Client: My target is ATP synthase subunit delta from Pseudobdellovibrionaceae: MSSNNVVKKYAKSLFDVTYEKGSAGEVGQQLNEITKIFSSEVVAFFTSPFNAADNKLTAAKAALEGKVTAETFNFILVLVQNERVALLKDIAKEFSSLVQASAGITKGKLSAAQEVSSEFLKQAEETASKALGKKVELTFEKNPSLVAGFKVEVAGWTMDDSAQAHLKSLKDDLIKRGL

My starting minibinder is: MEEDEETEEDEIEEKIIEQARKYAEAGAKNPDSPEELSEELLKKAGGTDPGSAKKLAELLAKLFKKIAKS

Backbone model:
């Protein structure tokens, strides 16, 4: 696994936890502050085989306890335990990108009577994004009560396939192509 | 798949990533989990409190305070 892929997996794992709790923005700011502390000298301390594991854990605990959220504290301590502190700067950068992207993403739902392909869902997201001027992320939900066609709900705005001109390309692609 | 020469290293890293996710999740659910985790990890690491560890921890805590305030 390339180091870029490893960094992305660490950041995504923390992001999913913190986003679900609603703390992702706060955690992102904490990670950015911690990377200012993680100078090359601090990273060398945590990555040196000449520093005992209990010394590393004690130093990290003393530096962070009471200053960051519990999820940030625990995440960093696991990195310290496993000698992965050198990754933290890149993890924080990737995490900030995830936070910024999530702030620009409007969540929505696509409902249809039949399963849709992942390609159709992606196209629906792109079309809704263009129509609303924002990035839209849709989750699919099967709804047999929709006899034919689909329904899109974004940010409290509801649209069905019979009335919504600006999502017409989604309707045409879903129904006419026989997804 | 395990056909690549990196498969064992990837499995090790995936386990660390899952551990990090799991303990971050514990932190998100329980504000006492930092103390519980730090006690657990220090016990696993040997459980002693040598004077050199205390001195290094104080130095790094001073560095963290200096940067965190600015």
């Amino acid at each position: 696994m390339s180091s870029n892929n490893v960094v992305k997996k660490y950041a995504k794992s923390l992001f999913d936890v913190t986003y679900e709790k609603g703390s992702a923005g706060e955690v992102g700011q904490q990670l950015n502050e911690i990377t200012k502390i993680f100078s090359s000298e601090v990273v060398a301390f945590f990555t040196s085989p000449f520093n005992a594991a209990d010394n590393k854990l004690t130093a990290a605990k003393a530096a962070l306890e009471g200053k960051v959220t519990a999820e940030t504290f625990n995440f960093i301590l696991v990195l310290v335990q496993n000698e992965r502190v050198a990754l933290l700067k890149d993890i924080a950068k990737e995490f900030s990108s995830l936070v910024q992207a999530s702030a620009g993403i409007t969540k929505g739902k696509l409902s249809a009577a039949q399963e849709v392909s992942s390609e159709f869902l992606k196209q629906a997201e792109e079309t809704a994004s263009k129509a609303l001027g924002k990035k839209v992320e849709l989750t699919f939900e099967k709804n047999p009560s929709l006899v034919a066609g689909f329904k899109v709900e974004v940010a409290g705005w509801t649209m069905d396939d019979s009335a919504q001109a600006h999502l017409k390309s989604l309707k045409d692609d879903l129904i006419k192509r026989g997804l | 798949m395990e056909e690549d020469e990196e498969t064992e290293e990837d499995e090790i890293e995936e386990k660390i990533i899952e551990q990090a996710r799991k303990y971050a999740e514990a932190g998100a659910k329980n504000p006492d989990s930092p103390e519980e985790l730090s006690e657990e990890l220090l016990k696993k690491a040997g459980g002693t409190d040598p004077g050199s560890a205390k001195k290094l921890a104080e130095l790094l805590a001073k560095l963290f305070k200096k940067i965190a305030k600015s």

What does the site look like?

Consultant: It is largely helical. Binder helix 1 covers target Tyr10, Phe75 and Val78; helix 2 meets target Leu57, Asn74 and Leu77; helix 3 and the tail reach target Ala59, Phe45 and Ile37. All structures and binding effects here are computed, with no assay behind them.

Client: Does mutating binder alanine 20 to serine, proline 50 to lysine, leucine 63 to phenylalanine and phenylalanine 64 to glutamine undermine binding?

Consultant: Yes, severely, in the prediction. No reliable pose emerges. Binder Ala20 originally sits against target Tyr10, Phe75 and Val78, and binder Phe64 against target Ile37, so polar replacements may suit these greasy surfaces poorly. The start remains the reference, our best design so far.

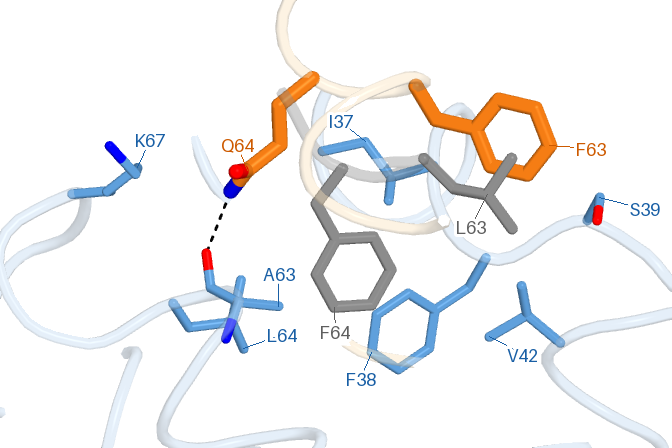
Phenylalanine 64 to glutamine and leucine 63 to phenylalanine, with old side chains gray, new ones orange, and target residues including Ile37 and Val42 blue. The close-ups each come from a single predicted structure, whose polar contacts are dashed; only those that persist from model to model count as bonds in the text.

Client: Would a candidate with aspartate 10 to glutamate, lysine 43 to arginine, proline 50 to glutamate and alanine 57 to glutamine bind the target better or worse than the reference?

Consultant: Neither; it is predicted to be about the same. Binder Glu10 keeps the hydrogen bond to target Met1's backbone, while binder Gln57 trades target Thr58 and Ala59 for Ala62. The reference stands.

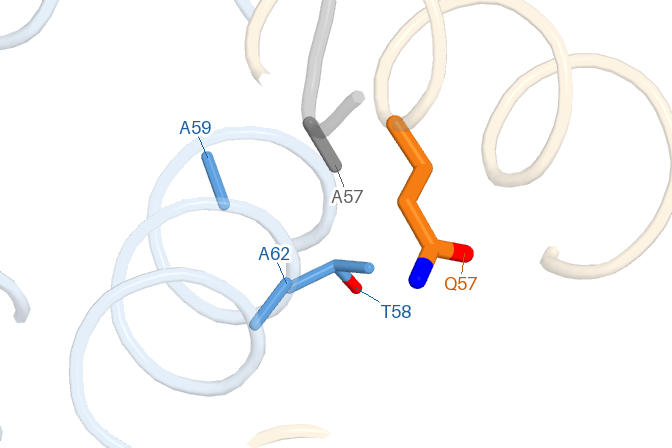
Alanine 57 to glutamine, with target Thr58, Ala59 and Ala62.

Client: In which direction do lysine 44 to glutamate, alanine 57 to glutamine and lysine 62 to arginine push binding?

Consultant: Downward, as modelled. Binder Glu44 gains a hydrogen bond to target Gln81, but the binder's Leu41 leaves that residue and its Leu37 leaves target Leu77. These changes don't establish a cause.

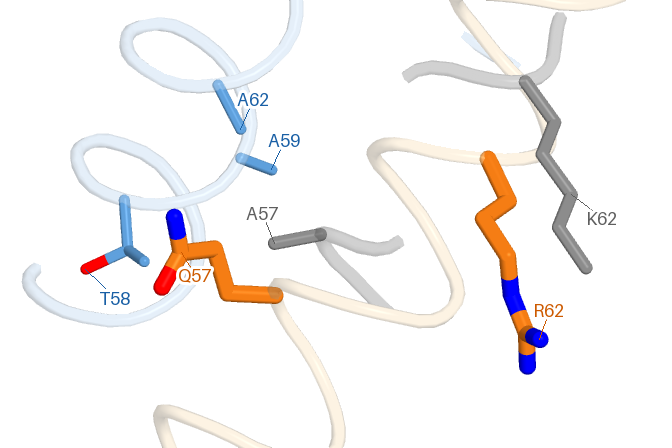
Alanine 57 to glutamine and lysine 62 to arginine, with target Thr58 and Ala62.

Client: How does a candidate with alanine 20 to phenylalanine, serine 33 to lysine, alanine 45 to arginine and leucine 63 to methionine compare in affinity?

Consultant: Its predicted affinity falls far short, with no dependable placement. A ring may not fit where binder Ala20 nestles, and the serine that hydrogen-bonds to target Asn74 is gone.

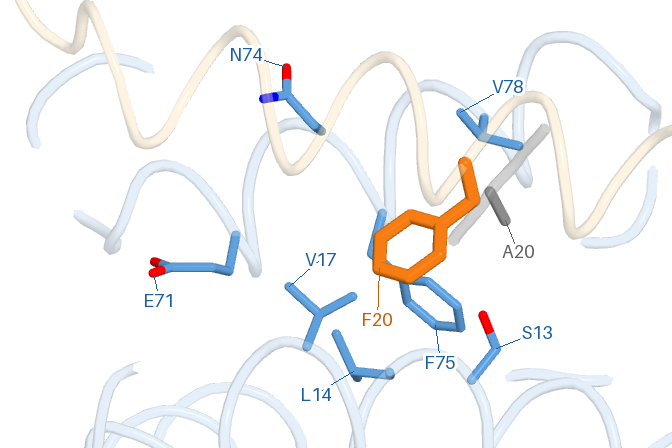
Alanine 20 to phenylalanine, with target Leu14, Phe75 and Val78.

Client: Is binding preserved with aspartate 10 to valine, serine 33 to isoleucine, leucine 41 to isoleucine and alanine 68 to arginine?

Consultant: No, expected binding is greatly reduced and the pose uncertain. Isoleucine lacks binder Ser33's hydroxyl, and at position 41 its branching near the backbone may disturb packing against target Leu57 and Leu77.

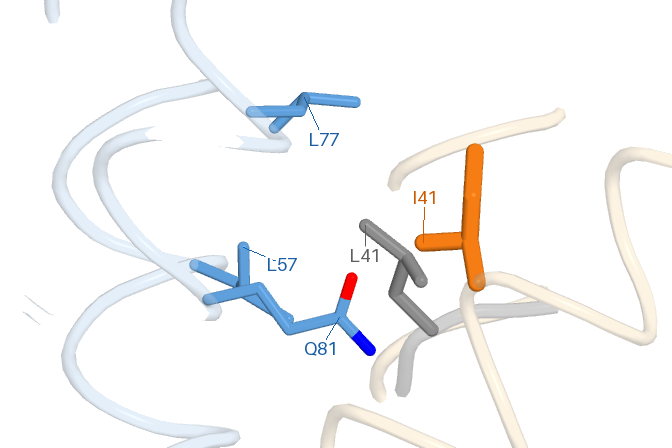
Leucine 41 to isoleucine, with target Leu57, Leu77 and Gln81.

Client: Describe binding with alanine 53 to arginine, leucine 60 to methionine, phenylalanine 64 to asparagine and isoleucine 67 to glutamate.

Consultant: It is predicted to bind much like the reference, which stays. The tail largely releases target Ile37, while binder Met60 moves to target Ala62 and binder Leu59 reaches target Phe45. This end seems adaptable.

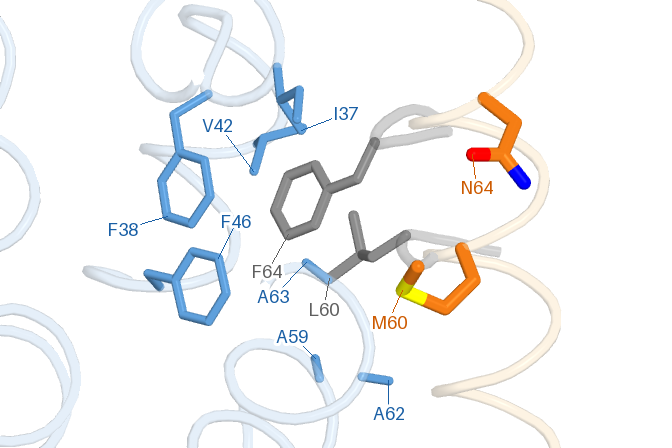
Leucine 60 to methionine and phenylalanine 64 to asparagine, with target Ile37, Phe46 and Ala62.

Client: Do isoleucine 12 to threonine, glutamate 25 to tryptophan and leucine 37 to phenylalanine undermine what the reference does well?

Consultant: Yes, modelled binding suffers badly, and no convincing complex forms. Binder Glu25 normally rests on target Val17, and binder Leu37 on target Asn74 and Leu77; large rings may crowd either spot.

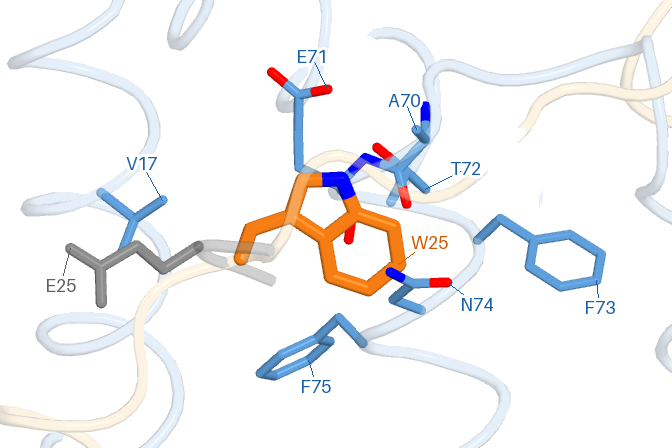
Glutamate 25 to tryptophan, overlaid on the reference pose, with target Val17 and Glu71.

Client: Would a candidate with glutamate 14 to phenylalanine, leucine 41 to phenylalanine and isoleucine 67 to arginine bind the target better or worse than the reference?

Consultant: Far worse, by prediction, with its placement unresolved. Phenylalanine cannot reproduce binder Glu14's salt bridge to target Lys9, and may be too broad at position 41.

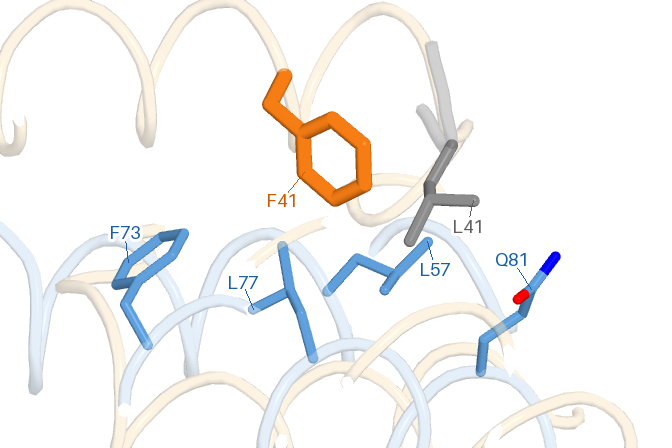
Leucine 41 to phenylalanine, overlaid on the reference pose, with target Leu57 and Leu77.

Client: Which way do leucine 56 to glycine, leucine 60 to alanine and isoleucine 67 to valine push binding?

Consultant: Upward, in the prediction, so all three enter the new reference. Binder Ala60 lies against target Ala59 and Ala62, binder Leu63 takes over target Phe45 from position 56, and binder Val67 retains target Ile37. Smaller side chains plausibly let helix 3 settle against this alanine-rich surface.

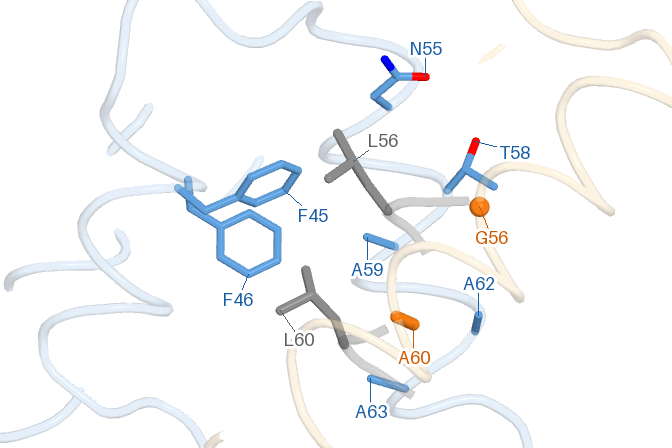
Leucine 60 to alanine and leucine 56 to glycine, with target Phe45, Ala59 and Ala62.

Client: How does affinity compare after glutamate 14 to glutamine, asparagine 30 to serine and leucine 41 to arginine?

Consultant: Computed affinity falls far below the new reference, without a trustworthy pose. Likely liabilities are neutralizing the partner of target Lys9 and putting a charge against hydrophobic target Leu57 and Leu77.

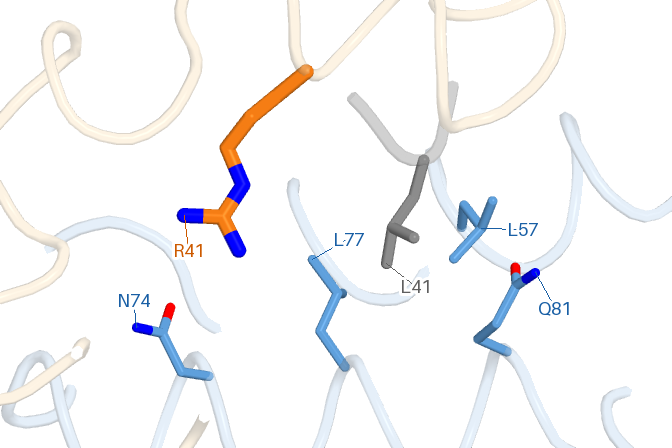
Leucine 41 to arginine, overlaid on the reference pose, with target Leu57 and Leu77.

Client: Is binding preserved with glutamate 14 to methionine, tyrosine 23 to leucine, leucine 37 to arginine and alanine 60 to leucine?

Consultant: No, predicted binding drops sharply, and no clear arrangement appears. The candidate removes both the acid facing target Lys9 and the tyrosine against target Val78, while enlarging positions 37 and 60. Any of these could contribute.

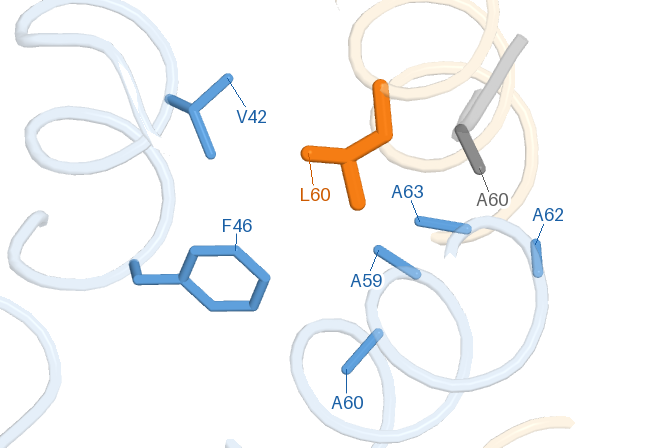
Alanine 60 to leucine, with target Phe46, Ala59 and Ala62.

Client: Describe binding with arginine 21 to tyrosine, alanine 28 to leucine, leucine 41 to tyrosine and lysine 66 to proline.

Consultant: It is expected to bind far more weakly, and cannot be placed reliably. Tyrosine at binder position 41 may force a polar-tipped ring against the target's leucines, though the other mutations cloud that inference.

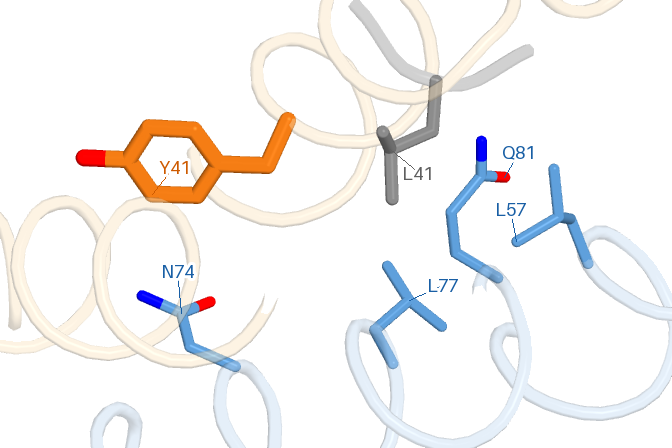
Leucine 41 to tyrosine, overlaid on the reference pose, with target Leu57 and Leu77.

Client: Do glutamate 25 to leucine, leucine 41 to phenylalanine, alanine 45 to methionine and lysine 66 to arginine undermine binding?

Consultant: Yes, they are predicted to weaken it. Binder Phe41 shifts from target Leu57 toward Val78, and binder Met45 takes up the vacated contact. Binder Ser33 loses its hydrogen bond to target Asn74, suggesting that the extra bulk unsettles helix 2.

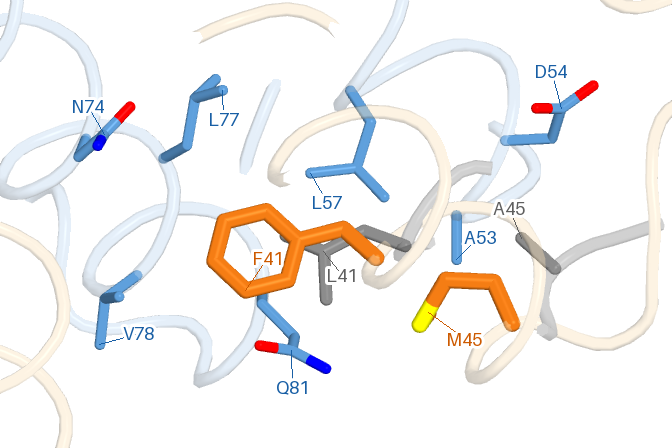
Leucine 41 to phenylalanine and alanine 45 to methionine, with target Leu57, Val78 and Gln81.

Client: Would a candidate carrying isoleucine 16 to tryptophan, alanine 24 to asparagine and leucine 42 to tyrosine bind the target better or worse than the reference?

Consultant: Far worse, as modelled, with no settled pose. Each mutation enlarges a side chain facing the target. Binder Ala24 just grazes target Leu14, Val17 and Phe75, a setting probably too tight and oily for asparagine.

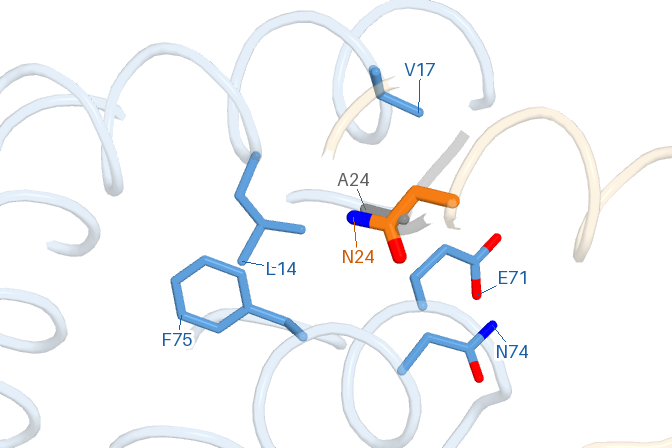
Alanine 24 to asparagine, with target Leu14, Val17 and Phe75.

Client: In which direction do isoleucine 16 to valine, glycine 56 to isoleucine and alanine 60 to tyrosine push binding?

Consultant: Steeply downward, by prediction. Binder Val16 keeps target Tyr10 and Asn82, but binder Ile56 and Tyr60 now meet target Asn55 and Phe45, respectively. The binder shifts, losing its Ser33 hydrogen bond, perhaps because bulk on helix 3 levers it aside.

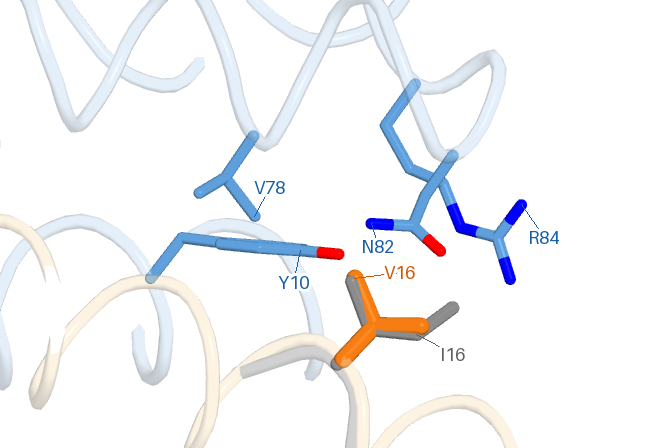
Isoleucine 16 to valine, with target Tyr10 and Asn82.

Client: How does a candidate with isoleucine 17 to serine, alanine 53 to asparagine and lysine 66 to arginine compare?

Consultant: Its predicted affinity falls far short. Binder Asn53 gains a hydrogen bond to target Thr58, and binder Arg66 a salt bridge to target Glu41. But serine offers target Lys9 and Tyr10 less nonpolar surface, and binder Ser33 again loses its bond. Those losses may outweigh the polar gains.

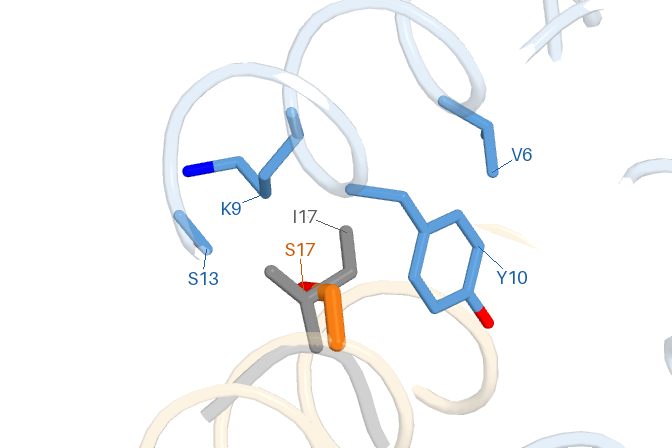
Isoleucine 17 to serine, with target Lys9 and Tyr10.

Client: Is binding preserved with glutamine 19 to lysine, leucine 37 to valine, leucine 42 to isoleucine and serine 52 to leucine?

Consultant: Preserved and improved, in the prediction, so all four carry forward. Binder Leu52 rests on target Asp54 and Thr58, which serine only brushes, and binder Ile42 meets target Leu57 and Thr58. Binder Lys19 hydrogen-bonds to target Gln81 instead of Asn82, binder Val37 keeps target Asn74, and binder Ser38 gains a hydrogen bond to target Lys61. The fit may be snugger, but no mutation earns the credit alone.

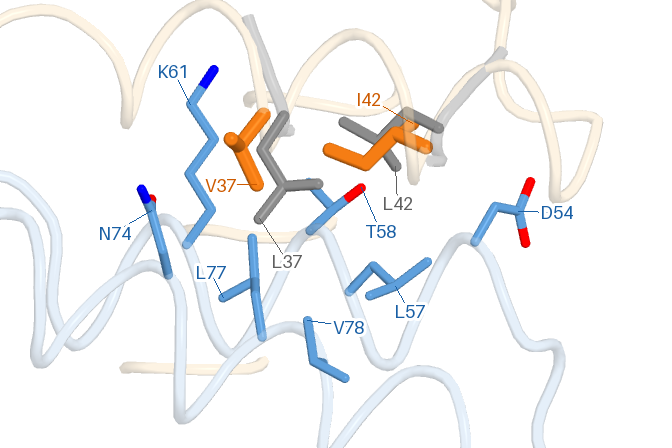
Leucine 42 to isoleucine and leucine 37 to valine, with target Leu57, Thr58 and Asn74.

Client: Which design is best overall?

Consultant: That last candidate, predicted to bind far better than the start. It combines Gly56, Ala60 and Val67 with Lys19, Val37, Ile42 and Leu52: MEEDEETEEDEIEEKIIEKARKYAEAGAKNPDSPEEVSEELIKKAGGTDPGLAKKGAELAAKLFKKVAKS

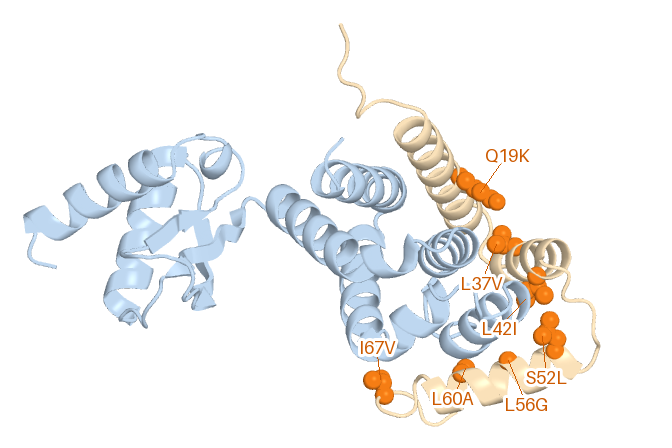
The final complex, with the target pale blue, the binder pale orange and side chains differing from the start as orange spheres.

Client: What does this target want from a binder?

Consultant: The mutations come in groups, so these preferences are inferred. On helix 1, the predictions favor isoleucines at 16 and 17 against target Tyr10, small alanines at 20 and 24 against target Phe75, and glutamates at 13 and 14 paired with target Arg84 and Lys9.

On helix 2, they favor serine at 33 bonding to target Asn74, leucine at 41 against target Leu57 and Leu77, and modest aliphatic side chains at 37 and 42. On helix 3, they favor tiny residues at 56 and 60, flanked by leucines reaching target Thr58 and Phe45.

They disfavor rings or charges at binder positions 37 and 41, crowding the helix 1 alanines, and trading hydrophobic packing for polar bonds at the rim.